Client: The target is GTP pyrophosphokinase from Parabacteroides.

Target sequence: MNYLDKAIQIATIVHSNQVDKAGKPYILHPLRVMFKMDTETEMIVAVLHDIMEDCKGITAYYLEKEGFAEDIVNTLIVLNRHNYLDYDAYIYEVAKNPIARKVKMADIVDNINVLRLDSVEEKDLQRIKKYHLAYNCLKNN

Starting minibinder: SYSVLKTLLKVASVLLKMIDGDEELEEKFENLQKEYRDMGKDGSPEHQQELRKELKKLLIEIIDKIESQ

In silico complex, binder last:
Amino acid sequence: MNYLDKAIQIATIVHSNQVDKAGKPYILHPLRVMFKMDTETEMIVAVLHDIMEDCKGITAYYLEKEGFAEDIVNTLIVLNRHNYLDYDAYIYEVAKNPIARKVKMADIVDNINVLRLDSVEEKDLQRIKKYHLAYNCLKNN
Amino acid sequence: SYSVLKTLLKVASVLLKMIDGDEELEEKFENLQKEYRDMGKDGSPEHQQELRKELKKLLIEIIDKIESQ
């Protein structure tokens, strides 16, 4: 089993009963982000990009013991929102890592799609404004 | 690489089972699966990249179908 296969298996297990805001299987989001990547390393980071954030049992140590390369594990650490006090600090650090930057840009594109929502509320508009600023910051770096 | 193609084919197969039947998408999958087998490990980098592009397109169509049902 190659490491991309392993990454997909882990993501599927972690997200198996999780649904998105529209009630669809959450795993479809990391898969869509993965399909936009060009290299195997980018695909592995993309499909795993939410697992450390969404599951406390998935640590850097766990991923290292599963055999994932150090650059993959370090990139996933960069992508974990919980490691930062505020969103701007998070985006600033993501911008400095080429793989994290590419994955996060695709993540934002997928998340900004409000057409999946039953209604667009004020909190959704504020989130869209945040995403637009973050995306332009990442694009221009 | 050839192993990435094998992985993407596995993902497509699993996702197709989440659809309530779609002969067109199933036929597209069968055709790409046949192209993968016919190309083999010795396929040119250009041919592998073309097949990967087609597979990614199919995968997005499958996800769109899952979300629309």

Consultant: All structures and binding effects here are computed, so experiments might show something different.

Client: What happens with K to R at position 6 of the binder?

Consultant: The design ranks better and becomes the working design. In the first helix, K6 has no stable contact with the target, while R6 just grazes target N2. Binder T7 also loses its hydrogen bond to that residue, so the contacts don't explain the gain.

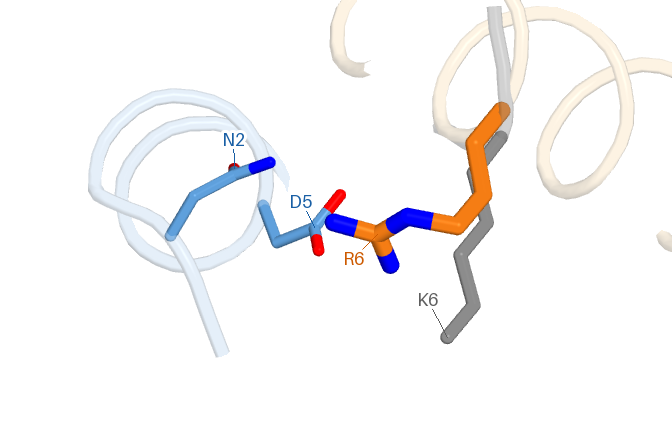
K to R at position 6 near target N2 and D5, with the old side chain gray, the new one orange and target residues blue. The close-ups each come from a single predicted structure, whose polar contacts are dashed; only those that persist from model to model count as bonds in the text.

Client: And L to Y at position 8, with K to Y at position 10?

Consultant: Predicted affinity is far lower, so both are dropped. Y8 keeps the leucine's contact with target F35 and adds M43, but Y10 gives up the lysine's salt bridge to target D5. Binder V4 and V11 also lose packing. The missing charge or the extra bulk could be responsible.

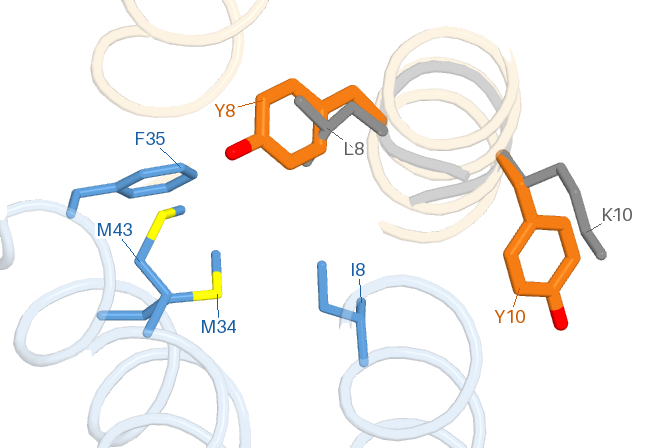
L to Y at position 8 and K to Y at position 10, with the old binder overlaid on the new pose, near target I8, M34, F35 and M43.

Client: What about L to F at position 59 and Q to W at position 69?

Consultant: This design ranks far worse and is set aside. In the third helix, L59 rests against target F35, and F59 also reaches L31 and R32. At the binder's tip, W69 makes a backbone hydrogen bond to target K24, which Q69 only brushes. However, binder I63 loses F35, so the new ring may crowd its neighbor, though neither change is seen alone.

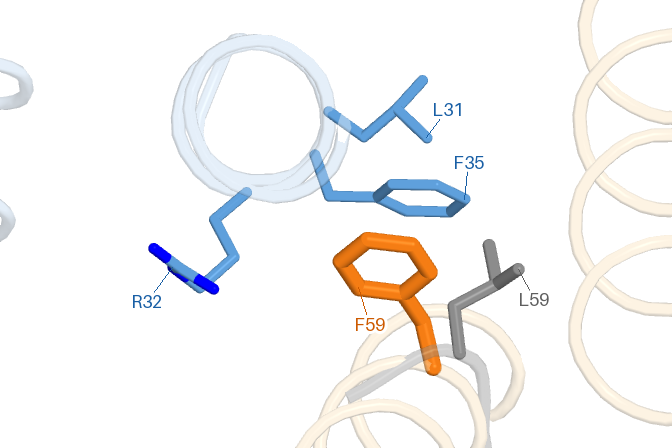
L to F at position 59, beside target L31, R32 and F35.

Client: How does V to M at position 14 fare?

Consultant: It is predicted to improve binding, and M14 joins R6 in the working design. V14 makes no lasting contact, whereas the longer methionine lightly touches target T12 and L31. Binder V11, M18 and I66 gain packing against target I8, P25 and L28, respectively. The benefit may come from a better fit across the whole face.

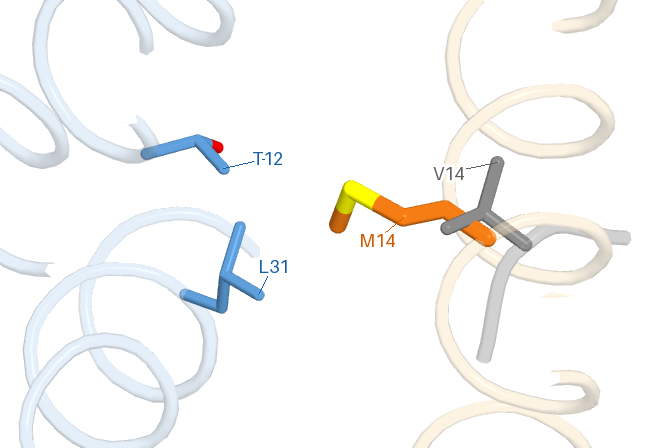
V to M at position 14, near target T12 and L31.

Client: What does L to K at position 8 do?

Consultant: It is predicted to impair binding severely, so L8 stays. The leucine lies against target F35, and with lysine there is no reliable bound arrangement to inspect. Burying a charge beside that hydrophobic ring is probably costly.

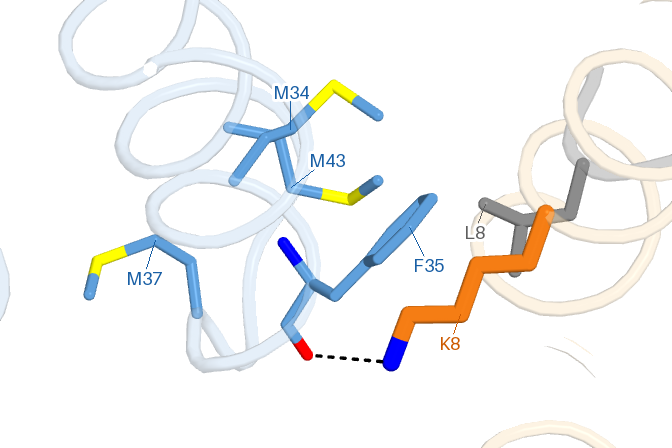
L to K at position 8, with target M34, F35, M37 and M43.

Client: And E to R at position 67?

Consultant: Predicted affinity falls sharply, and the working design keeps E67. Near the end of the third helix, this glutamate forms salt bridges with target R32 and R116 and contacts K24 and L28, although it sits close to the acidic D20. Arginine loses those interactions and puts a positive charge near R32, probably turning attraction into repulsion.

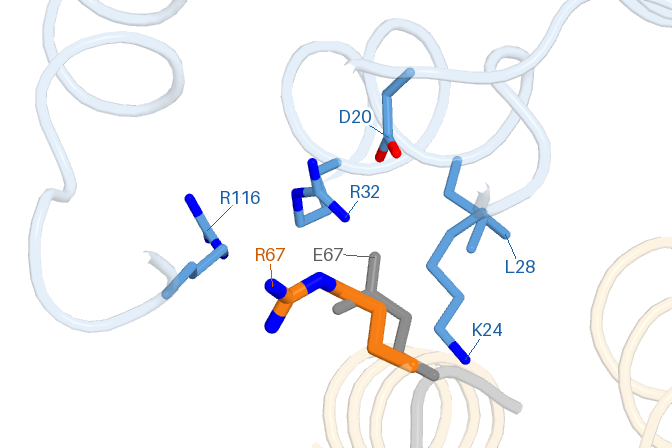
E to R at position 67, among target D20, K24, L28, R32 and R116.

Client: What comes of L to A at position 15?

Consultant: The design ranks much worse, so it is discarded. L15 sits against target L31, which alanine no longer holds. Binder V11, M18 and I66 lose packing too, suggesting that this leucine helps seat both contacting helices.

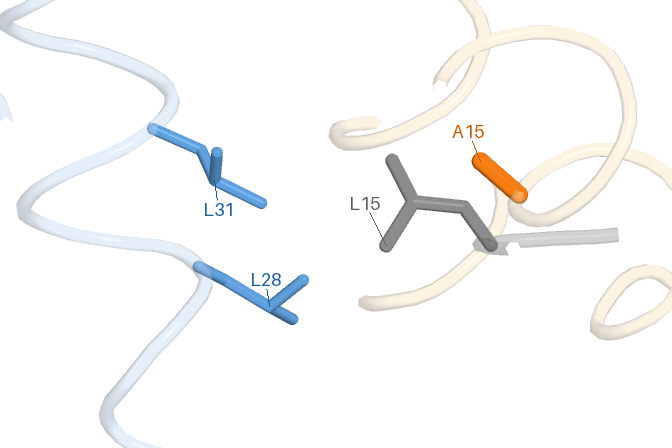
L to A at position 15, near target L28 and L31.

Client: Suppose we change T to S at position 7 and R to F at position 52?

Consultant: Predicted affinity is lower, and neither is kept. S7 retains the threonine's hydrogen bond to target D5 and adds one to N2, but no longer packs against D5. F52 lies against target D38 and M43, yet its side chain cannot replace the arginine's hydrogen bonds to the loop backbone at M37 and D38. Binder E67 also loses its salt bridge to target R116. These losses may outweigh the gains, but I can't apportion them between the changes.

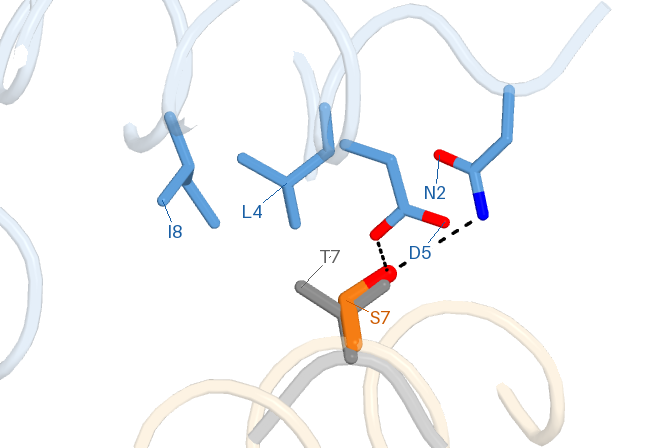
T to S at position 7, with target N2, L4, D5 and I8.

Client: How about K to M at position 10 with V to A at position 11?

Consultant: Together they are predicted to impair binding greatly, leaving the working design as it is. M10 trades the salt bridge with target D5 for packing against D5 and I8. V11 nestles among target I8, L31 and F35, while A11 only skims F35. Binder R6 picks up a salt bridge to D5, apparently without making up for those losses.

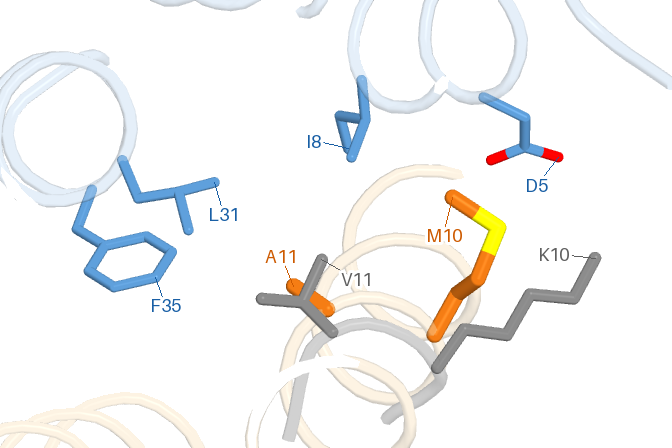
K to M at position 10 and V to A at position 11, near target D5, I8, L31 and F35.

Client: And T to Y at position 7 with M to D at position 18?

Consultant: That design ranks far worse and goes no further. T7 fits against target L4 and D5, and M18 against P25, but the new design has no dependable placement on the target. A large ring in a small site or an acid replacing a hydrophobic contact could each be the cause.

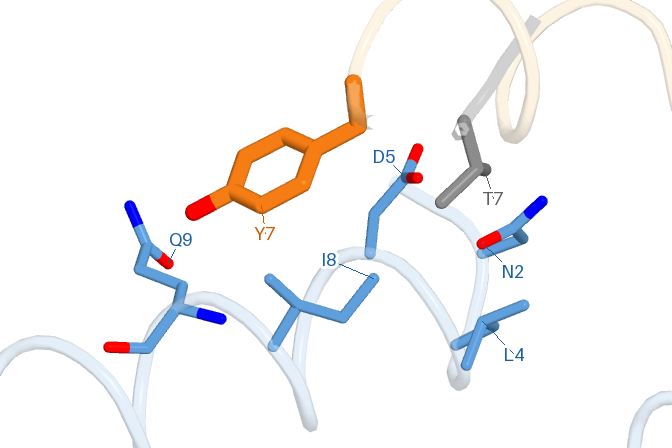
T to Y at position 7, near target N2, L4, D5, I8 and Q9.

Client: What about V to A at position 11 with L to G at position 59?

Consultant: Predicted affinity is higher, and both enter the working design. A11 only grazes target I8, M34 and F35, and G59 hardly meets F35, so each packs less than before. Elsewhere, binder S3 gains hydrogen bonds to target N2, and binder V4 regains contact with target E40. Smaller residues may let the helices settle differently around F35. Since A11 appears in both a better and a worse design, its effect may depend on its partner, or the partners may drive both results.

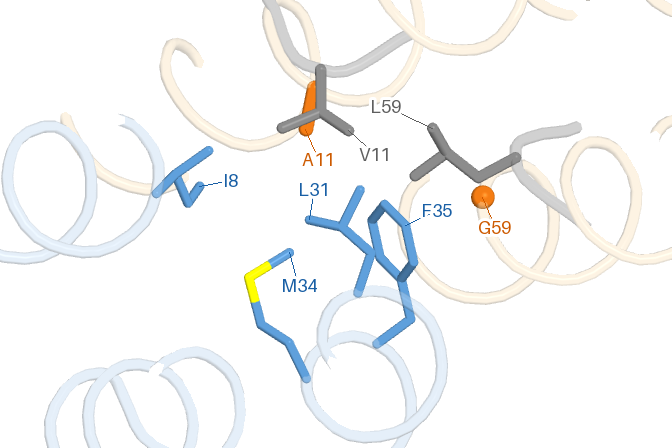
V to A at position 11 and L to G at position 59, around target I8, L31, M34 and F35.

Client: What follows from M to F at position 14 and I to F at position 63?

Consultant: The pair ranks much worse and is dropped. F14 keeps only the light touch on target L31, losing T12, while F63 meets the same target residues as I63: L28, L31, R32 and F35. Binder L15, K56 and I60 all lose some packing, so one or both rings may push their neighbors away.

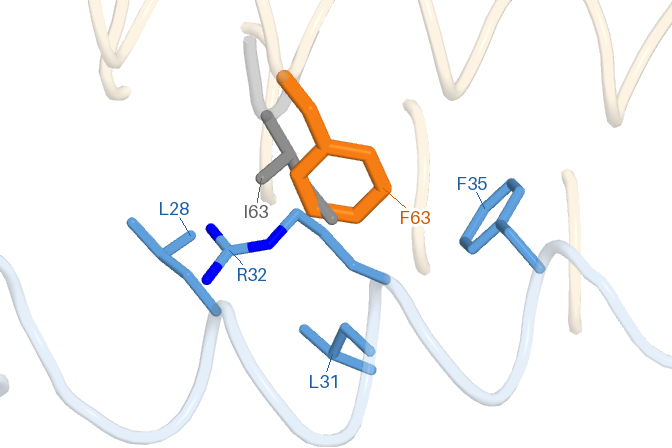
I to F at position 63, against target L28, L31, R32 and F35.

Client: And K to E at position 10 with L to S at position 15?

Consultant: Predicted affinity is far lower, so K10 and L15 remain. No trustworthy bound arrangement emerges. Glutamate would put an acid where lysine pairs with target D5, and serine would remove the hydrophobic cover on target L31 and F35. Either could be damaging.

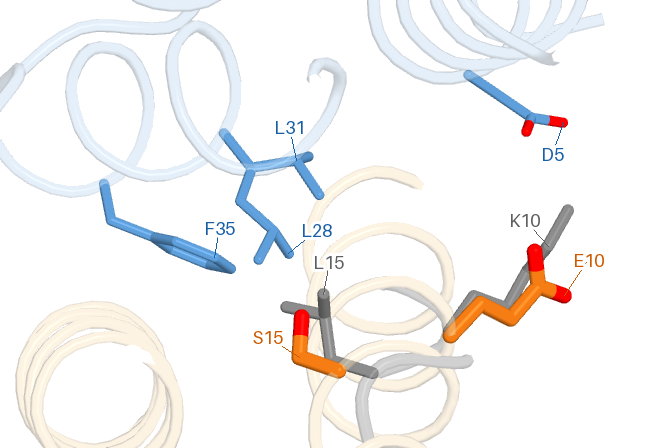
K to E at position 10 and L to S at position 15, with target D5, L28, L31 and F35.

Client: How does E to D at position 67 compare?

Consultant: It ranks about the same, and E67 stays. Aspartate preserves the salt bridges to target R32 and R116, packs against R116 and still lies near D20. Alongside the arginine result, this suggests that charge matters more here than length.

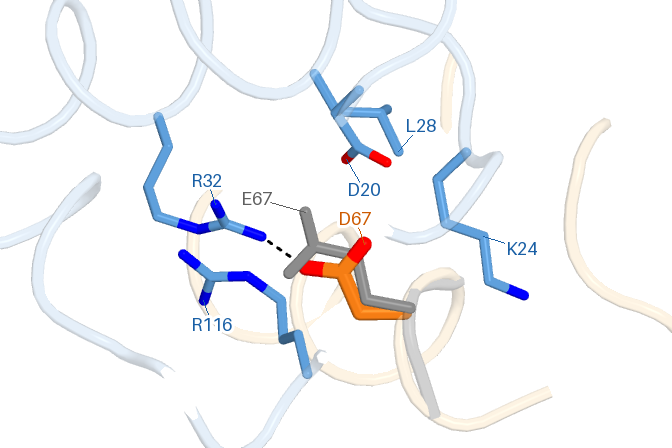
E to D at position 67, among target D20, K24, L28, R32 and R116.

Client: What about R to I at position 6 and L to T at position 55?

Consultant: Predicted affinity is essentially unchanged, and neither is adopted. R6 now just brushes target D5, while I6 has no persistent contact. Leucine and threonine at 55 both only skim target F35. Both positions look peripheral in this design, despite the earlier gain with R6.

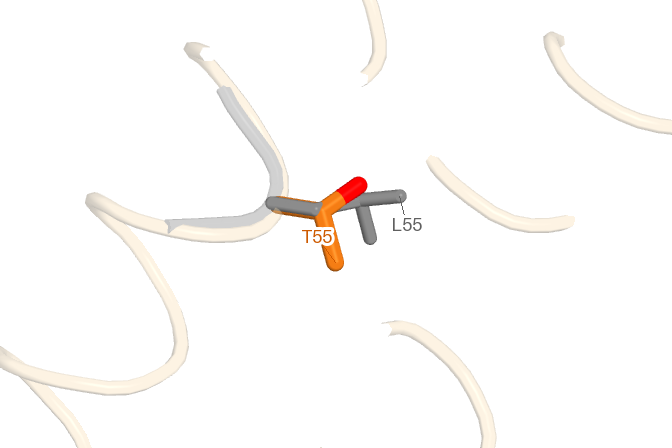
L to T at position 55, with no target residue close enough to draw.

Client: And L to W at position 15?

Consultant: This is predicted to impair binding heavily, so leucine stays. Tryptophan keeps target L31 and reaches I27 but loses F35, and binder K10 loses its salt bridge to target D5. The large ring may displace the first helix. With alanine also ranking poorly, the site seems to prefer a medium-sized hydrophobic residue.

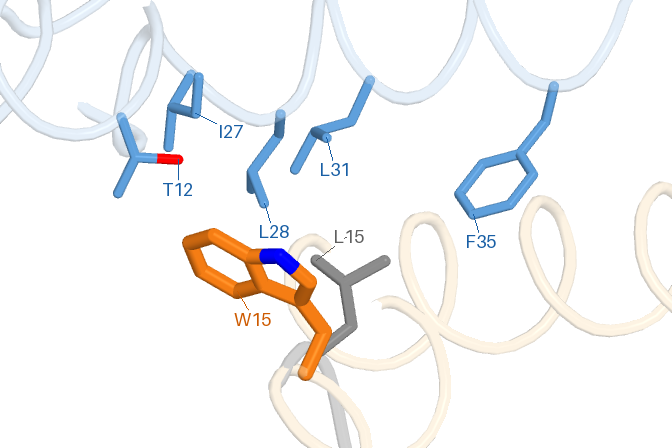
L to W at position 15, near target T12, I27, L28, L31 and F35.

Client: What happens with I to L at position 60 and Q to R at position 69?

Consultant: The ranking hardly moves, so the working design stands. L60 keeps the contact with target F35 and adds R32 and K36. R69 retains the backbone hydrogen bond to target K24, which needs no particular side chain. Binder D64 and E67 lose salt bridges to target R32 and R116, respectively, perhaps offsetting the added packing.

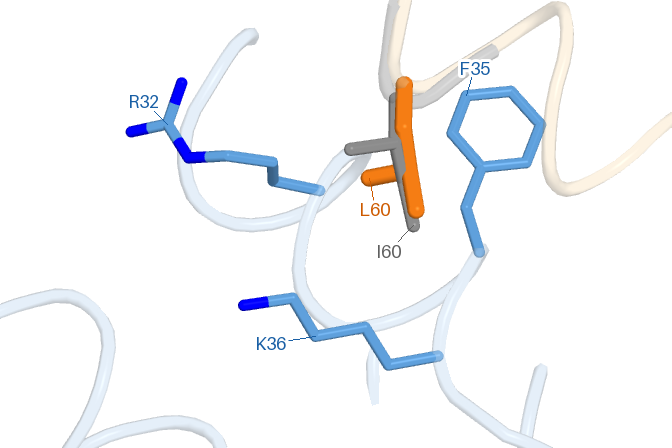
I to L at position 60, beside target R32, F35 and K36.

Client: Which design is best overall?

Consultant: The one carrying K to R at position 6, V to A at position 11, V to M at position 14 and L to G at position 59. It ranks far better than the start, with a confidently predicted interface.

Its sequence is: SYSVLRTLLKAASMLLKMIDGDEELEEKFENLQKEYRDMGKDGSPEHQQELRKELKKLGIEIIDKIESQ

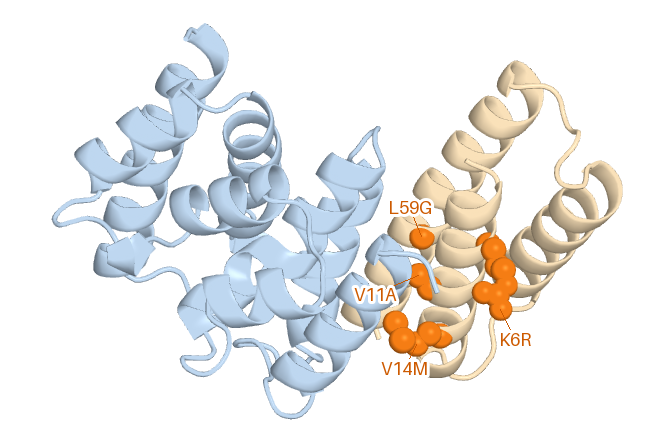
The whole final complex, with the target pale blue, the binder pale orange and side chains that differ from the start as orange spheres.

Client: So what does this target want from a binder?

Consultant: The predictions favor two helices covering target L28, L31 and F35 with medium-sized hydrophobic side chains, here binder L8, L15, I60 and I63. Methionine is preferred to valine at binder position 14, and small residues at 11 and 59 are favored as a pair.

Around that patch, they favor an acid at binder position 67, either E or D, facing target R32 and R116. The best design also pairs binder K10 with target D5, and uses binder T7, R52 and K56 for hydrogen bonds to target N2, D5 and the loop backbone at M37 and D38. Every design replacing K10 ranks far worse, though each carries another change.

Avoid lysine at binder position 8, a positive charge at 67, and very small or very large residues at 15. Be wary of added aromatic bulk too: every design introducing such a ring ranks worse, although most involve paired changes.